Target, cofilin: MAQSGVSVAPECIQAFNELKLGKSIKWIIYKISDDYKEIVVEETSTVADYSKFREKLLSAKSKNKRGEEGMGGRYAVYDYEYDAPGGEGKRSKITFISWVPDDAPQYPRMMYSTSKDALKRALNGLAADIQANDPDDIEQDSVMQRVSKGR

Starting binder, a 91-residue minibinder: SQLYIIYKMYELIMHADFKRPESFFNLLERALADLIEVSKSEEVKKELEKLLKEAEKGYDRVKAGEKLSDEEYENFKKRFDYLYKKVMKEQ

A model of the two together, with the target as the first chain:
Amino acid sequence: MAQSGVSVAPECIQAFNELKLGKSIKWIIYKISDDYKEIVVEETSTVADYSKFREKLLSAKSKNKRGEEGMGGRYAVYDYEYDAPGGEGKRSKITFISWVPDDAPQYPRMMYSTSKDALKRALNGLAADIQANDPDDIEQDSVMQRVSKGR
Amino acid sequence: SQLYIIYKMYELIMHADFKRPESFFNLLERALADLIEVSKSEEVKKELEKLLKEAEKGYDRVKAGEKLSDEEYENFKKRFDYLYKKVMKEQ
């Protein structure tokens, strides 16, 4: 059982397998449901547009008990494809991002931090795991630098 | 589990620095609601509900721009701590 008690919806695994095995989608954004019971797929994209992906994370919202929106966290998977040096082949590093902005309210920050491992355990074959707390942490160059170091 | 999350909220309410005062009340309201759900005493539930209503009013005050005193925040924390401990003894 996850420390938080949050479960992982089957669609989360299905979307990940489509990205990893099917190669039809390029990124996935996950959220914890508004009732904080389940991790679900919020959005997928077939387009490798990192700028658009980053803007969706930056605009993420979570609801308080009154239903009012505030800054929120998300989880995401991005399939980083690049040209291998010295070769013509394409390579892929499937990267997990935990977006837990420092400026978000305490409750969503706590729930995303305590539920992360449940989702990661369900997603087999991640090449990298990025913890992001500030907008600079999800700049494309910053993520690529951390991914290229083999972390 | 719900009890683990209640414990984590208790630690934050008692010890964290809240950048925005409404965040303190949002968390206090969630913690009180969860304590009401798990409490086995109707008397304690009534005390929790009273504090929850006061926390909701506190939220409205700070959202409207009022600055509460340190003494008012300490009063909320002391009352919450007392009720939290009563509920956790039941478990």
């Amino acid at each position: 059982m996850a420390q938080s008690g949050v479960s992982v919806a089957p669609e989360c695994i299905q979307a990940f397998n489509e990205l990893k095995l099917g190669k039809s989608i390029k990124w996935i954004i996950y959220k914890i449901s508004d009732d904080y019971k389940e991790i679900v797929v919020e959005e997928t994209s077939t387009v490798a547009d990192y700028s658009k992906f980053r803007e969706k994370l930056l605009s993420a919202k979570s609801k308080n008990k009154r239903g009012e929106e505030g800054m929120g966290g998300r989880y995401a998977v991005y399939d980083y494809e690049y040209d291998a040096p010295g070769g013509e082949g394409k390579r892929s590093k499937i990267t997990f991002i935990s977006w837990v902005p420092d400026d978000a309210p305490q409750y969503p920050r706590m729930m995303y931090s305590t539920s992360k491992d449940a989702l990661k355990r369900a997603l087999n074959g991640l090449a990298a795991d990025i913890q992001a707390n500030d907008p600079d942490d999800i700049e494309q160059d910053s993520v690529m630098q951390r991914v290229s170091k083999g972390r | 589990s719900q009890l683990y999350i209640i414990y984590k909220m208790y630690e934050l309410i008692m010890h964290a620095d809240f950048k925005r005062p409404e965040s303190f009340f949002n968390l206090l309201e969630r913690a009180l609601a969860d304590l009401i759900e798990v409490s086995k005493s109707e008397e304690v539930k009534k005390e929790l509900e009273k504090l929850l209503k006061e926390a909701e009013k506190g939220y409205d005050r700070v959202k409207a721009g009022e600055k509460l005193s340190d003494e008012e925040y300490e009063n909320f924390k002391k009352r919450f701590d007392y009720l939290y401990k009563k509920v956790m003894k039941e478990q």

Cofilin is an actin-binding protein. The site centers on its helix carrying Gln106, Tyr107, Met110, Met111 and Thr114. Around this lie its N-terminal residues Gln3 to Val6, a loop with Tyr36 and Lys37, the polar stretch from Asn64 to Glu68, and the loop from Asp103 to Pro105.

None of these binders has been made or assayed, so all structures and binding effects are computed. Each design is compared with the template, the best binder up to that point. Substitutions are always in the binder, and the residues they contact are cofilin's.

## Design 1

Binder Phe18, which rests on cofilin's Gln106, goes to Met, and Arg20, hydrogen-bonded to the Asp103 backbone, goes to Gly. The design is predicted to bind much more weakly. It adopts a different pose, with neither new residue in steady contact. Removing both attachments may leave this binder loop unanchored.

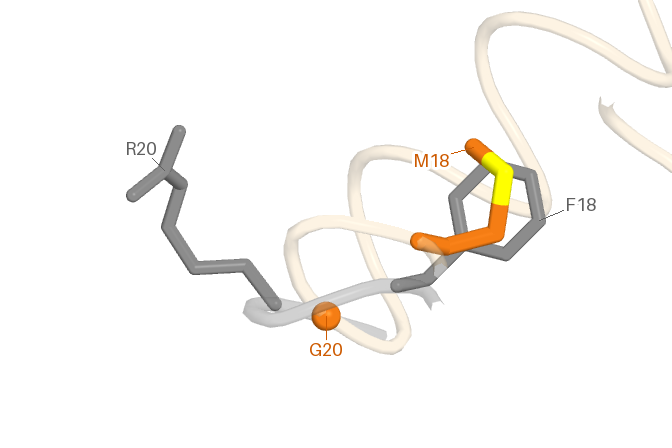
Phe18 to Met and Arg20 to Gly, with the old binder laid onto the new pose; old side chains are gray, new ones orange, and target residues (none close enough here) blue. Throughout, dashed lines are the polar contacts of just the one model drawn; the description keeps to bonds found in a majority of the models.

## Design 2

Arg20 to Trp replaces the same backbone partner of target Asp103, while Ser23 to Phe changes a residue with no steady contact. The pair comes out far behind in the prediction, with no reliable pose. Two large rings may fit poorly along this polar edge.

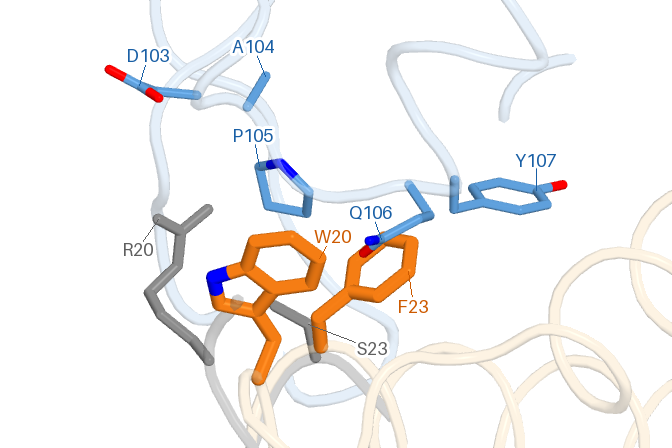
Arg20 to Trp and Ser23 to Phe, laid onto the earlier pose near target Asp103 to Tyr107.

## Design 3

The substitutions are Glu56 to Val and Tyr59 to Arg. Glu56 has a backbone hydrogen bond to target Arg66, and Tyr59 lies against Arg66 and hydrogen-bonds to Glu68. The modelled interaction gets much weaker, and the binder's placement is uncertain. Losing an acid and adding a positive charge beside Arg66 could be repulsive.

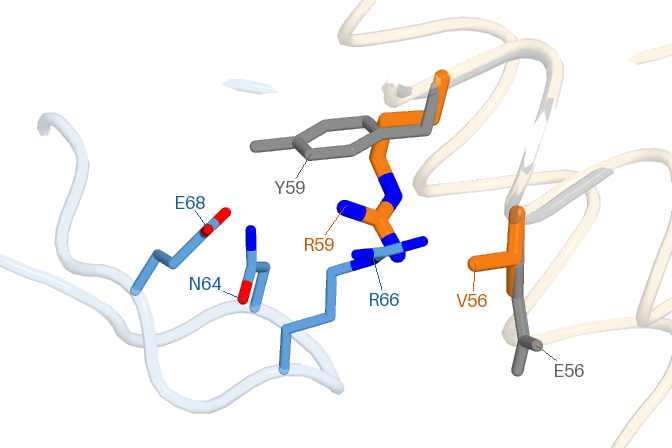
Glu56 to Val and Tyr59 to Arg, laid onto the earlier pose near target Asn64, Arg66 and Glu68.

## Design 4

Leu27 to Ser alters a contact with target Tyr107, and Lys63 to Arg a binder position with no steady partner. Together they are computed to be strongly unfavorable. Arg63 gains a salt bridge to target Glu68, but Ser27 only grazes Gln106, and binder Phe18 and Arg20 lose contacts. Serine is probably too small and polar to cover Tyr107.

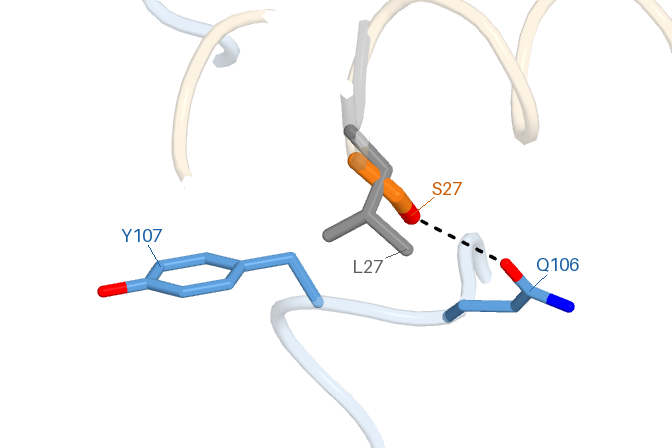
Leu27 to Ser, with target Gln106 and Tyr107.

## Design 5

Gln2 to Arg changes a residue that makes no steady contact with cofilin. This design is predicted to bind more tightly and becomes the template. Arg2 sits near target Lys37, a like charge, so its own contacts do not explain the gain. Elsewhere, binder Arg20 adds hydrogen bonds to the target backbone at Asp102 and Ala104, which may help, although it nears Arg109 and binder Phe18 leaves Gln106.

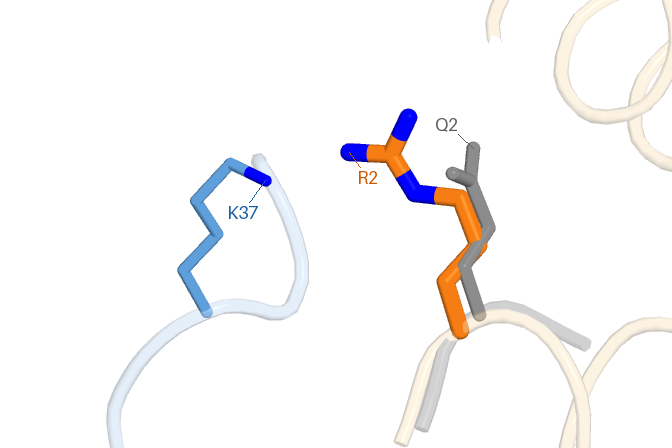
Gln2 to Arg, with target Lys37.

## Design 6

Ser41 to Asp falls in a binder loop without steady target contact. Predicted binding is essentially unchanged, and the template stays. Asp41 also finds no partner, which probably explains the indifference.

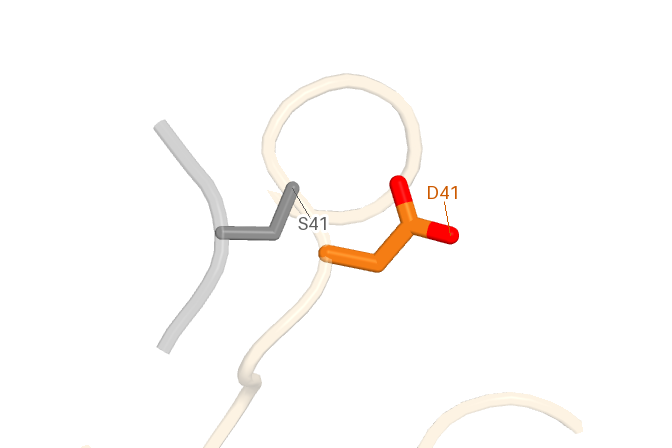
Ser41 to Asp, with no target residue close enough to draw.

## Design 7

Glu29 to Pro removes a salt bridge partner of target Arg66, and Ala33 to His enlarges a residue lying against Lys65. The prediction puts this design far behind, without a dependable pose. Proline may distort the binder's second helix as well as losing the charge pair, and histidine may crowd Lys65.

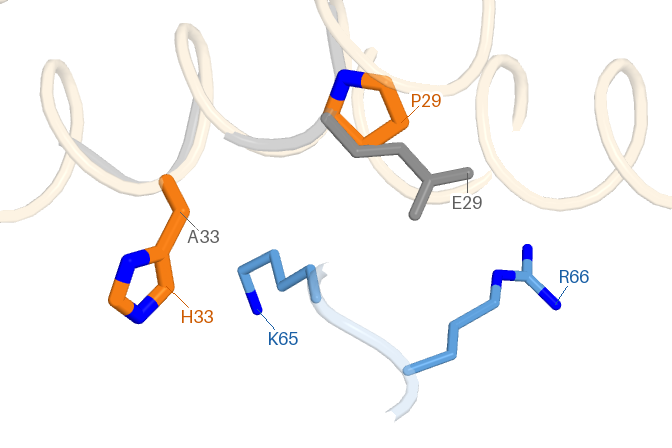
Glu29 to Pro and Ala33 to His, laid onto the earlier pose near target Lys65 and Arg66.

## Design 8

Tyr4, which touches and hydrogen-bonds to target Gln3, goes to Met, and Leu12, which sits on Met110, goes to Phe. The design is predicted to bind far more weakly. Phe12 reaches both Gln106 and Met110, but Met4 has no steady contact and binder Arg20 loses its newer hydrogen bonds. The larger ring may shift the binder, or the tyrosine may be missed.

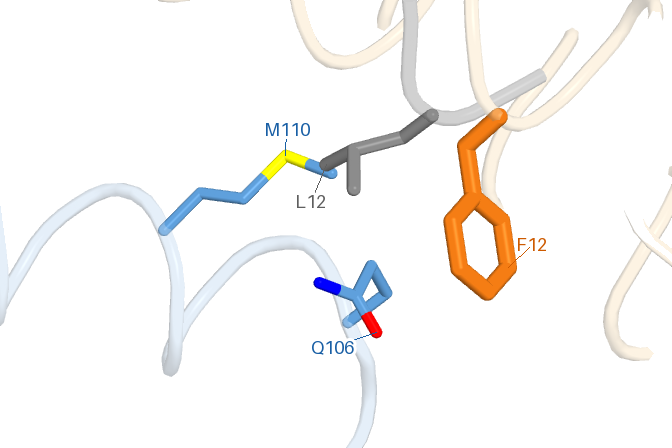
Leu12 to Phe, with target Gln106 and Met110.

## Design 9

This design combines Leu12 to His with Arg30 to His. Leu12 contacts target Met110, while Arg30 lies against Tyr36, Lys65 and Tyr107 and hydrogen-bonds to the backbone of cofilin's Lys63. The modelled interaction gets weaker. His12 touches Gln106 and Met110, and His30 touches Asn64, Lys65 and Tyr107. Binder Lys8 and Met9 both come off Met110, so a polar ring at position 12 may disturb that hydrophobic patch.

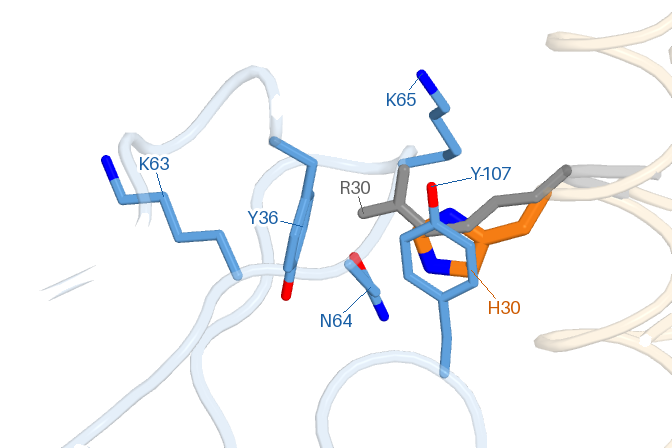
Arg30 to His, with target Tyr36, Lys63, Asn64, Lys65 and Tyr107.

## Design 10

Leu27 to Met changes the residue against target Gln106 and Tyr107, and Glu56 to Leu the one whose backbone bonds to Arg66. The pair is computed to be unfavorable. The binder moves to another pose, where Met27 meets target Glu18, Gly22 and Ser24 and Leu56 has no steady partner. These contacts do not reveal which substitution drives the move.

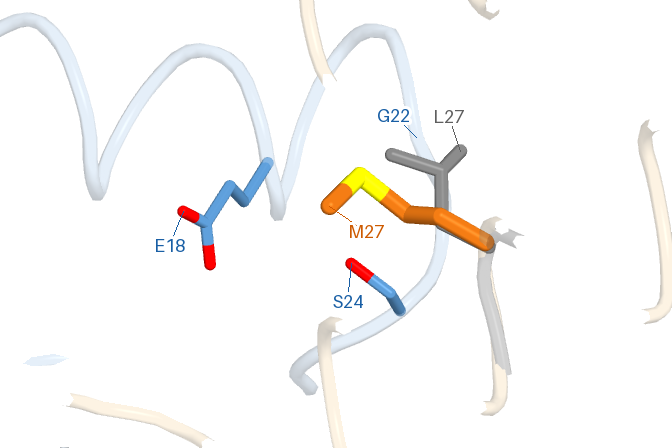
Leu27 to Met, with the old binder laid onto the new pose near target Glu18, Gly22 and Ser24.

## Design 11

Tyr4 to Trp again changes the partner of target Gln3, and Phe24 to Met replaces a ring that just brushes Gln106. Much weaker binding is predicted. Trp4 spreads over Gln3, Ser4 and Thr114 without the hydrogen bond, and Met24 makes no steady contact. Binder Leu12 leaves Met110 and Arg20 loses backbone bonds, suggesting that the binder sits less well overall.

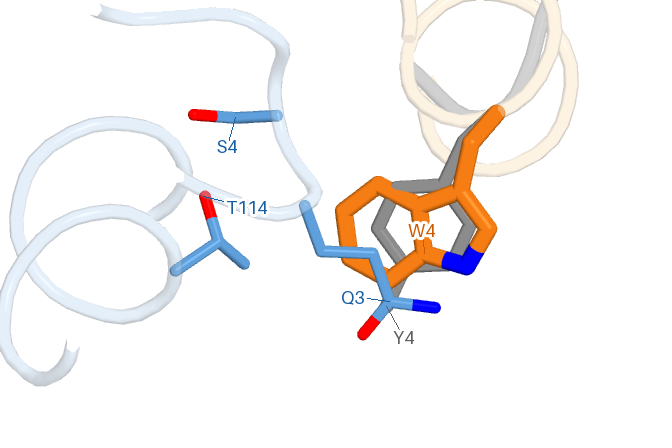
Tyr4 to Trp, with target Gln3, Ser4 and Thr114.

## Design 12

Glu29 to Ala and Glu56 to Gln neutralize two acids that contact target Arg66, by a salt bridge and through the backbone respectively. The result is computed to be very unfavorable, and no pose can be trusted. The likely cost is lost negative charge facing Lys65 and Arg66.

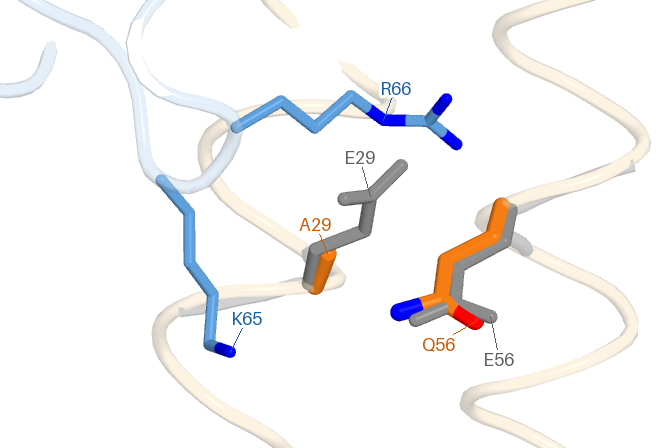
Glu29 to Ala and Glu56 to Gln, laid onto the earlier pose near target Lys65 and Arg66.

## Design 13

Met9 to Ala shortens a residue touching target Tyr107 and Met110. Arg30 to His again replaces the side chain among Tyr36, Lys65 and Tyr107. The design comes out ahead in the prediction, and both substitutions enter the template. Ala9 still touches Met110, and His30 keeps those three neighbors while losing the backbone bond to target Lys63. Binder Arg2 now hydrogen-bonds to the Gly5 and Tyr36 backbones, and binder Tyr4 reaches Thr114. Smaller side chains may let the helices settle better, but His30 also appears in design 9, so it cannot be credited alone.

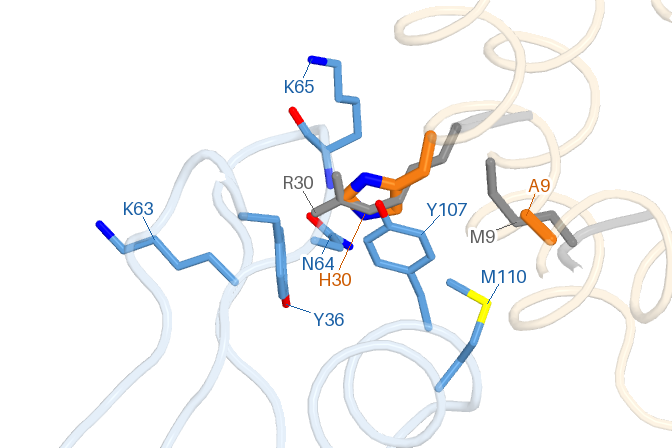
Met9 to Ala and Arg30 to His, with target Tyr36, Lys65, Tyr107 and Met110 among the residues drawn.

## Design 14

Arg2, now bonded to the backbone of target Gly5 and Tyr36, goes to Tyr, and Leu27, against Gln106 and Tyr107, goes to Ile. The modelled interaction gets far weaker. Ile27 keeps both neighbors. Tyr2 lies along Gln3 to Gly5 and hydrogen-bonds to Ser4 and Lys37, while binder Ser23 loses a bond to Gln106. Tyrosine may be a poor replacement for arginine's bridge between two target loops.

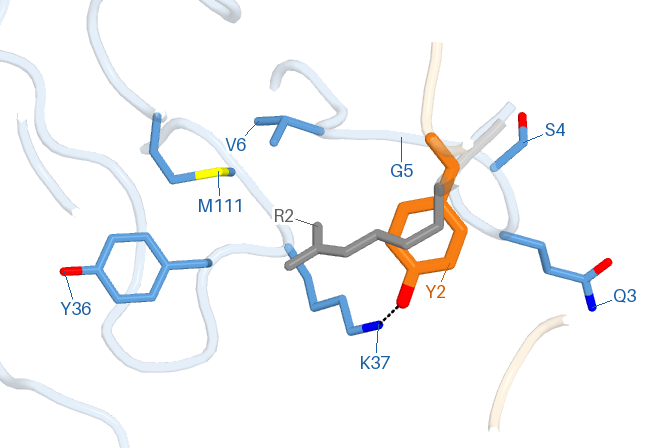
Arg2 to Tyr, with target Gln3 to Val6, Tyr36, Lys37 and Met111.

## Design 15

Lys8 to Arg changes a contact with target Met110, and His30 to Leu the residue among Tyr36, Lys65 and Tyr107. This design falls well behind in the prediction, a large loss. Arg8 keeps Met110 and adds Thr114, whereas Leu30 touches Lys65 and Met111 but neither tyrosine. A flat, polar group, as in histidine or arginine, may suit those rings better.

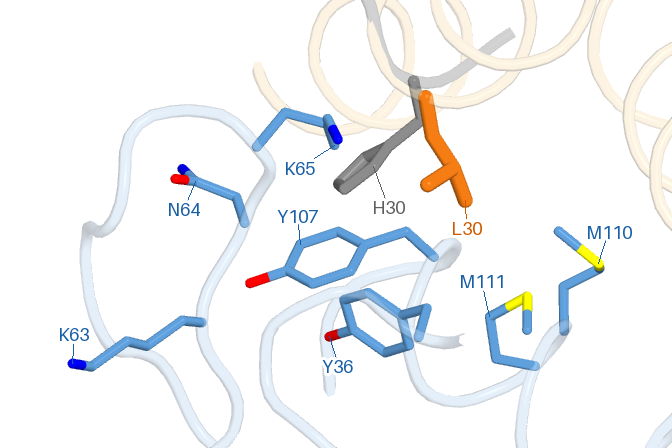
His30 to Leu, with target Tyr36, Lys65, Tyr107 and Met111 among the residues drawn.

## Design 16

Leu12 to Phe, against target Met110, is paired with Tyr59 to Met, whose original ring rests on Arg66 and bonds to Glu68. The design is predicted to bind more weakly. Phe12 stays on Met110, but Met59 hardly reaches Arg66. Methionine offers neither a ring for the arginine nor a hydroxyl for the glutamate, which may explain part of the loss.

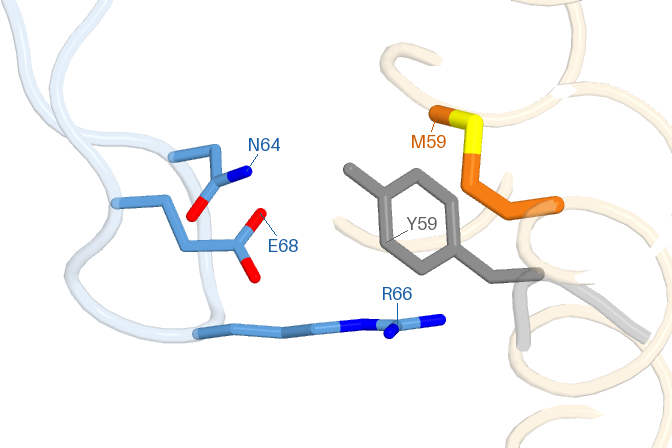
Tyr59 to Met, with target Asn64, Arg66 and Glu68.

## Design 17

The substitutions are Ser23 to Glu and Leu27 to Val. Ser23 hydrogen-bonds to target Gln106, and Leu27 touches Gln106 and Tyr107. The modelled interaction gets stronger, and both are carried into the template. Glu23 lies on Pro105 and bonds to the Gln106 backbone, Val27 stays on Tyr107, and binder Leu12 and Phe18 now reach Gln106. Glutamate may cap the start of the target helix while valine makes room, though their effects are not separated.

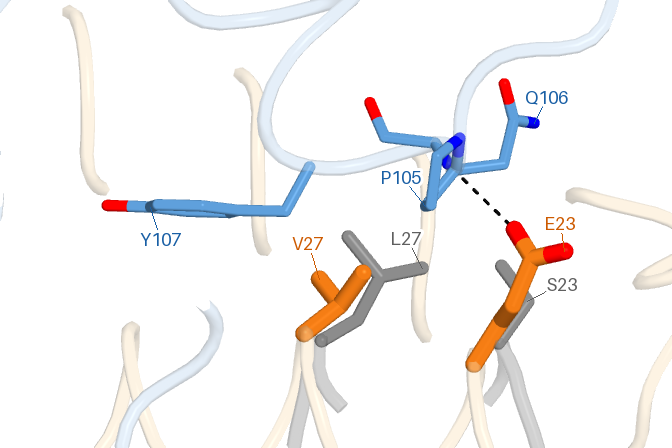
Ser23 to Glu and Leu27 to Val, with target Pro105, Gln106 and Tyr107.

## Design 18

Ile5 to Lys replaces a residue nestled against target Gly5 and Met111. It is computed to be strongly unfavorable. Lys5 keeps only Met111, and binder Arg2 loses its hold on Gly5 and Tyr36. A charge in this nonpolar spot probably dislodges the start of the binder's first helix.

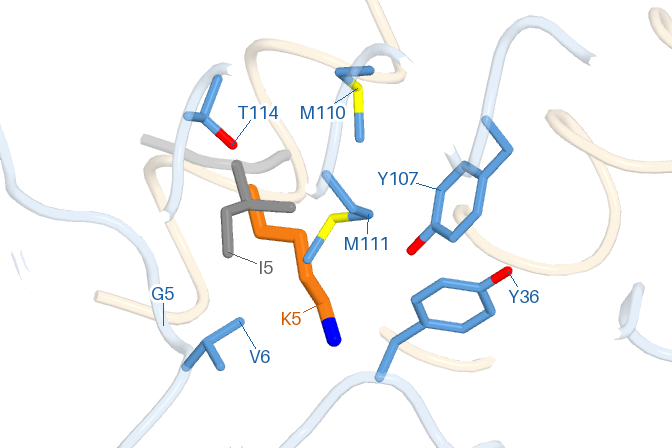
Ile5 to Lys, with target Gly5, Val6, Tyr36, Tyr107, Met110, Met111 and Thr114.

## What cofilin wants from a binder

The best overall is design 17, which carries Gln2 to Arg, Met9 to Ala, Ser23 to Glu, Leu27 to Val and Arg30 to His. It is predicted to bind far more tightly than the starting binder, with a confidently modelled interface.

Final binder: SRLYIIYKAYELIMHADFKRPEEFFNVLEHALADLIEVSKSEEVKKELEKLLKEAEKGYDRVKAGEKLSDEEYENFKKRFDYLYKKVMKEQ

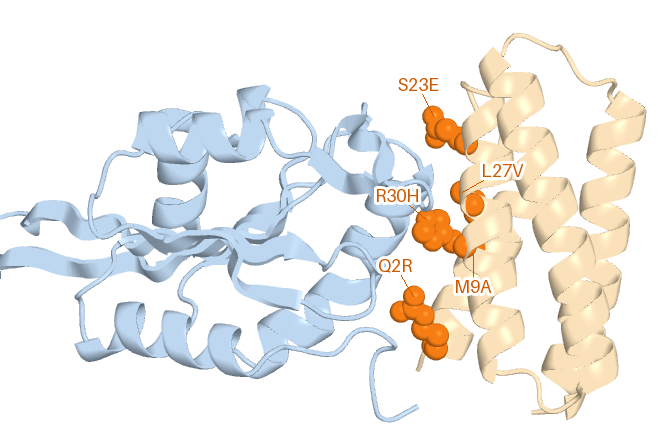
The final complex, with cofilin pale blue, the binder pale orange and the side chains that differ from the start as orange spheres.

At the center, the predictions favor compact nonpolar side chains: binder Ile5, Ala9, Leu12 and Val27 over cofilin's Met111, Met110 and Tyr107, with binder His30 among the target's Tyr36, Lys65 and Tyr107. At the edges they favor residues that bond to the target backbone, namely binder Arg2 at Gly5 and Tyr36, and binder Glu23 at Gln106. Around cofilin's Arg66 they favor acids at binder positions 29, 56 and 60, and a tyrosine at 59 that also bonds to Glu68.

The predictions disfavor a lysine at binder position 5, rings at 12, serine at 27, leucine at 30, replacement of Tyr4 or Arg20, and loss of the acids or tyrosine facing Arg66. Apart from the lysine, these are seen only in paired substitutions, so each is a weaker guide on its own.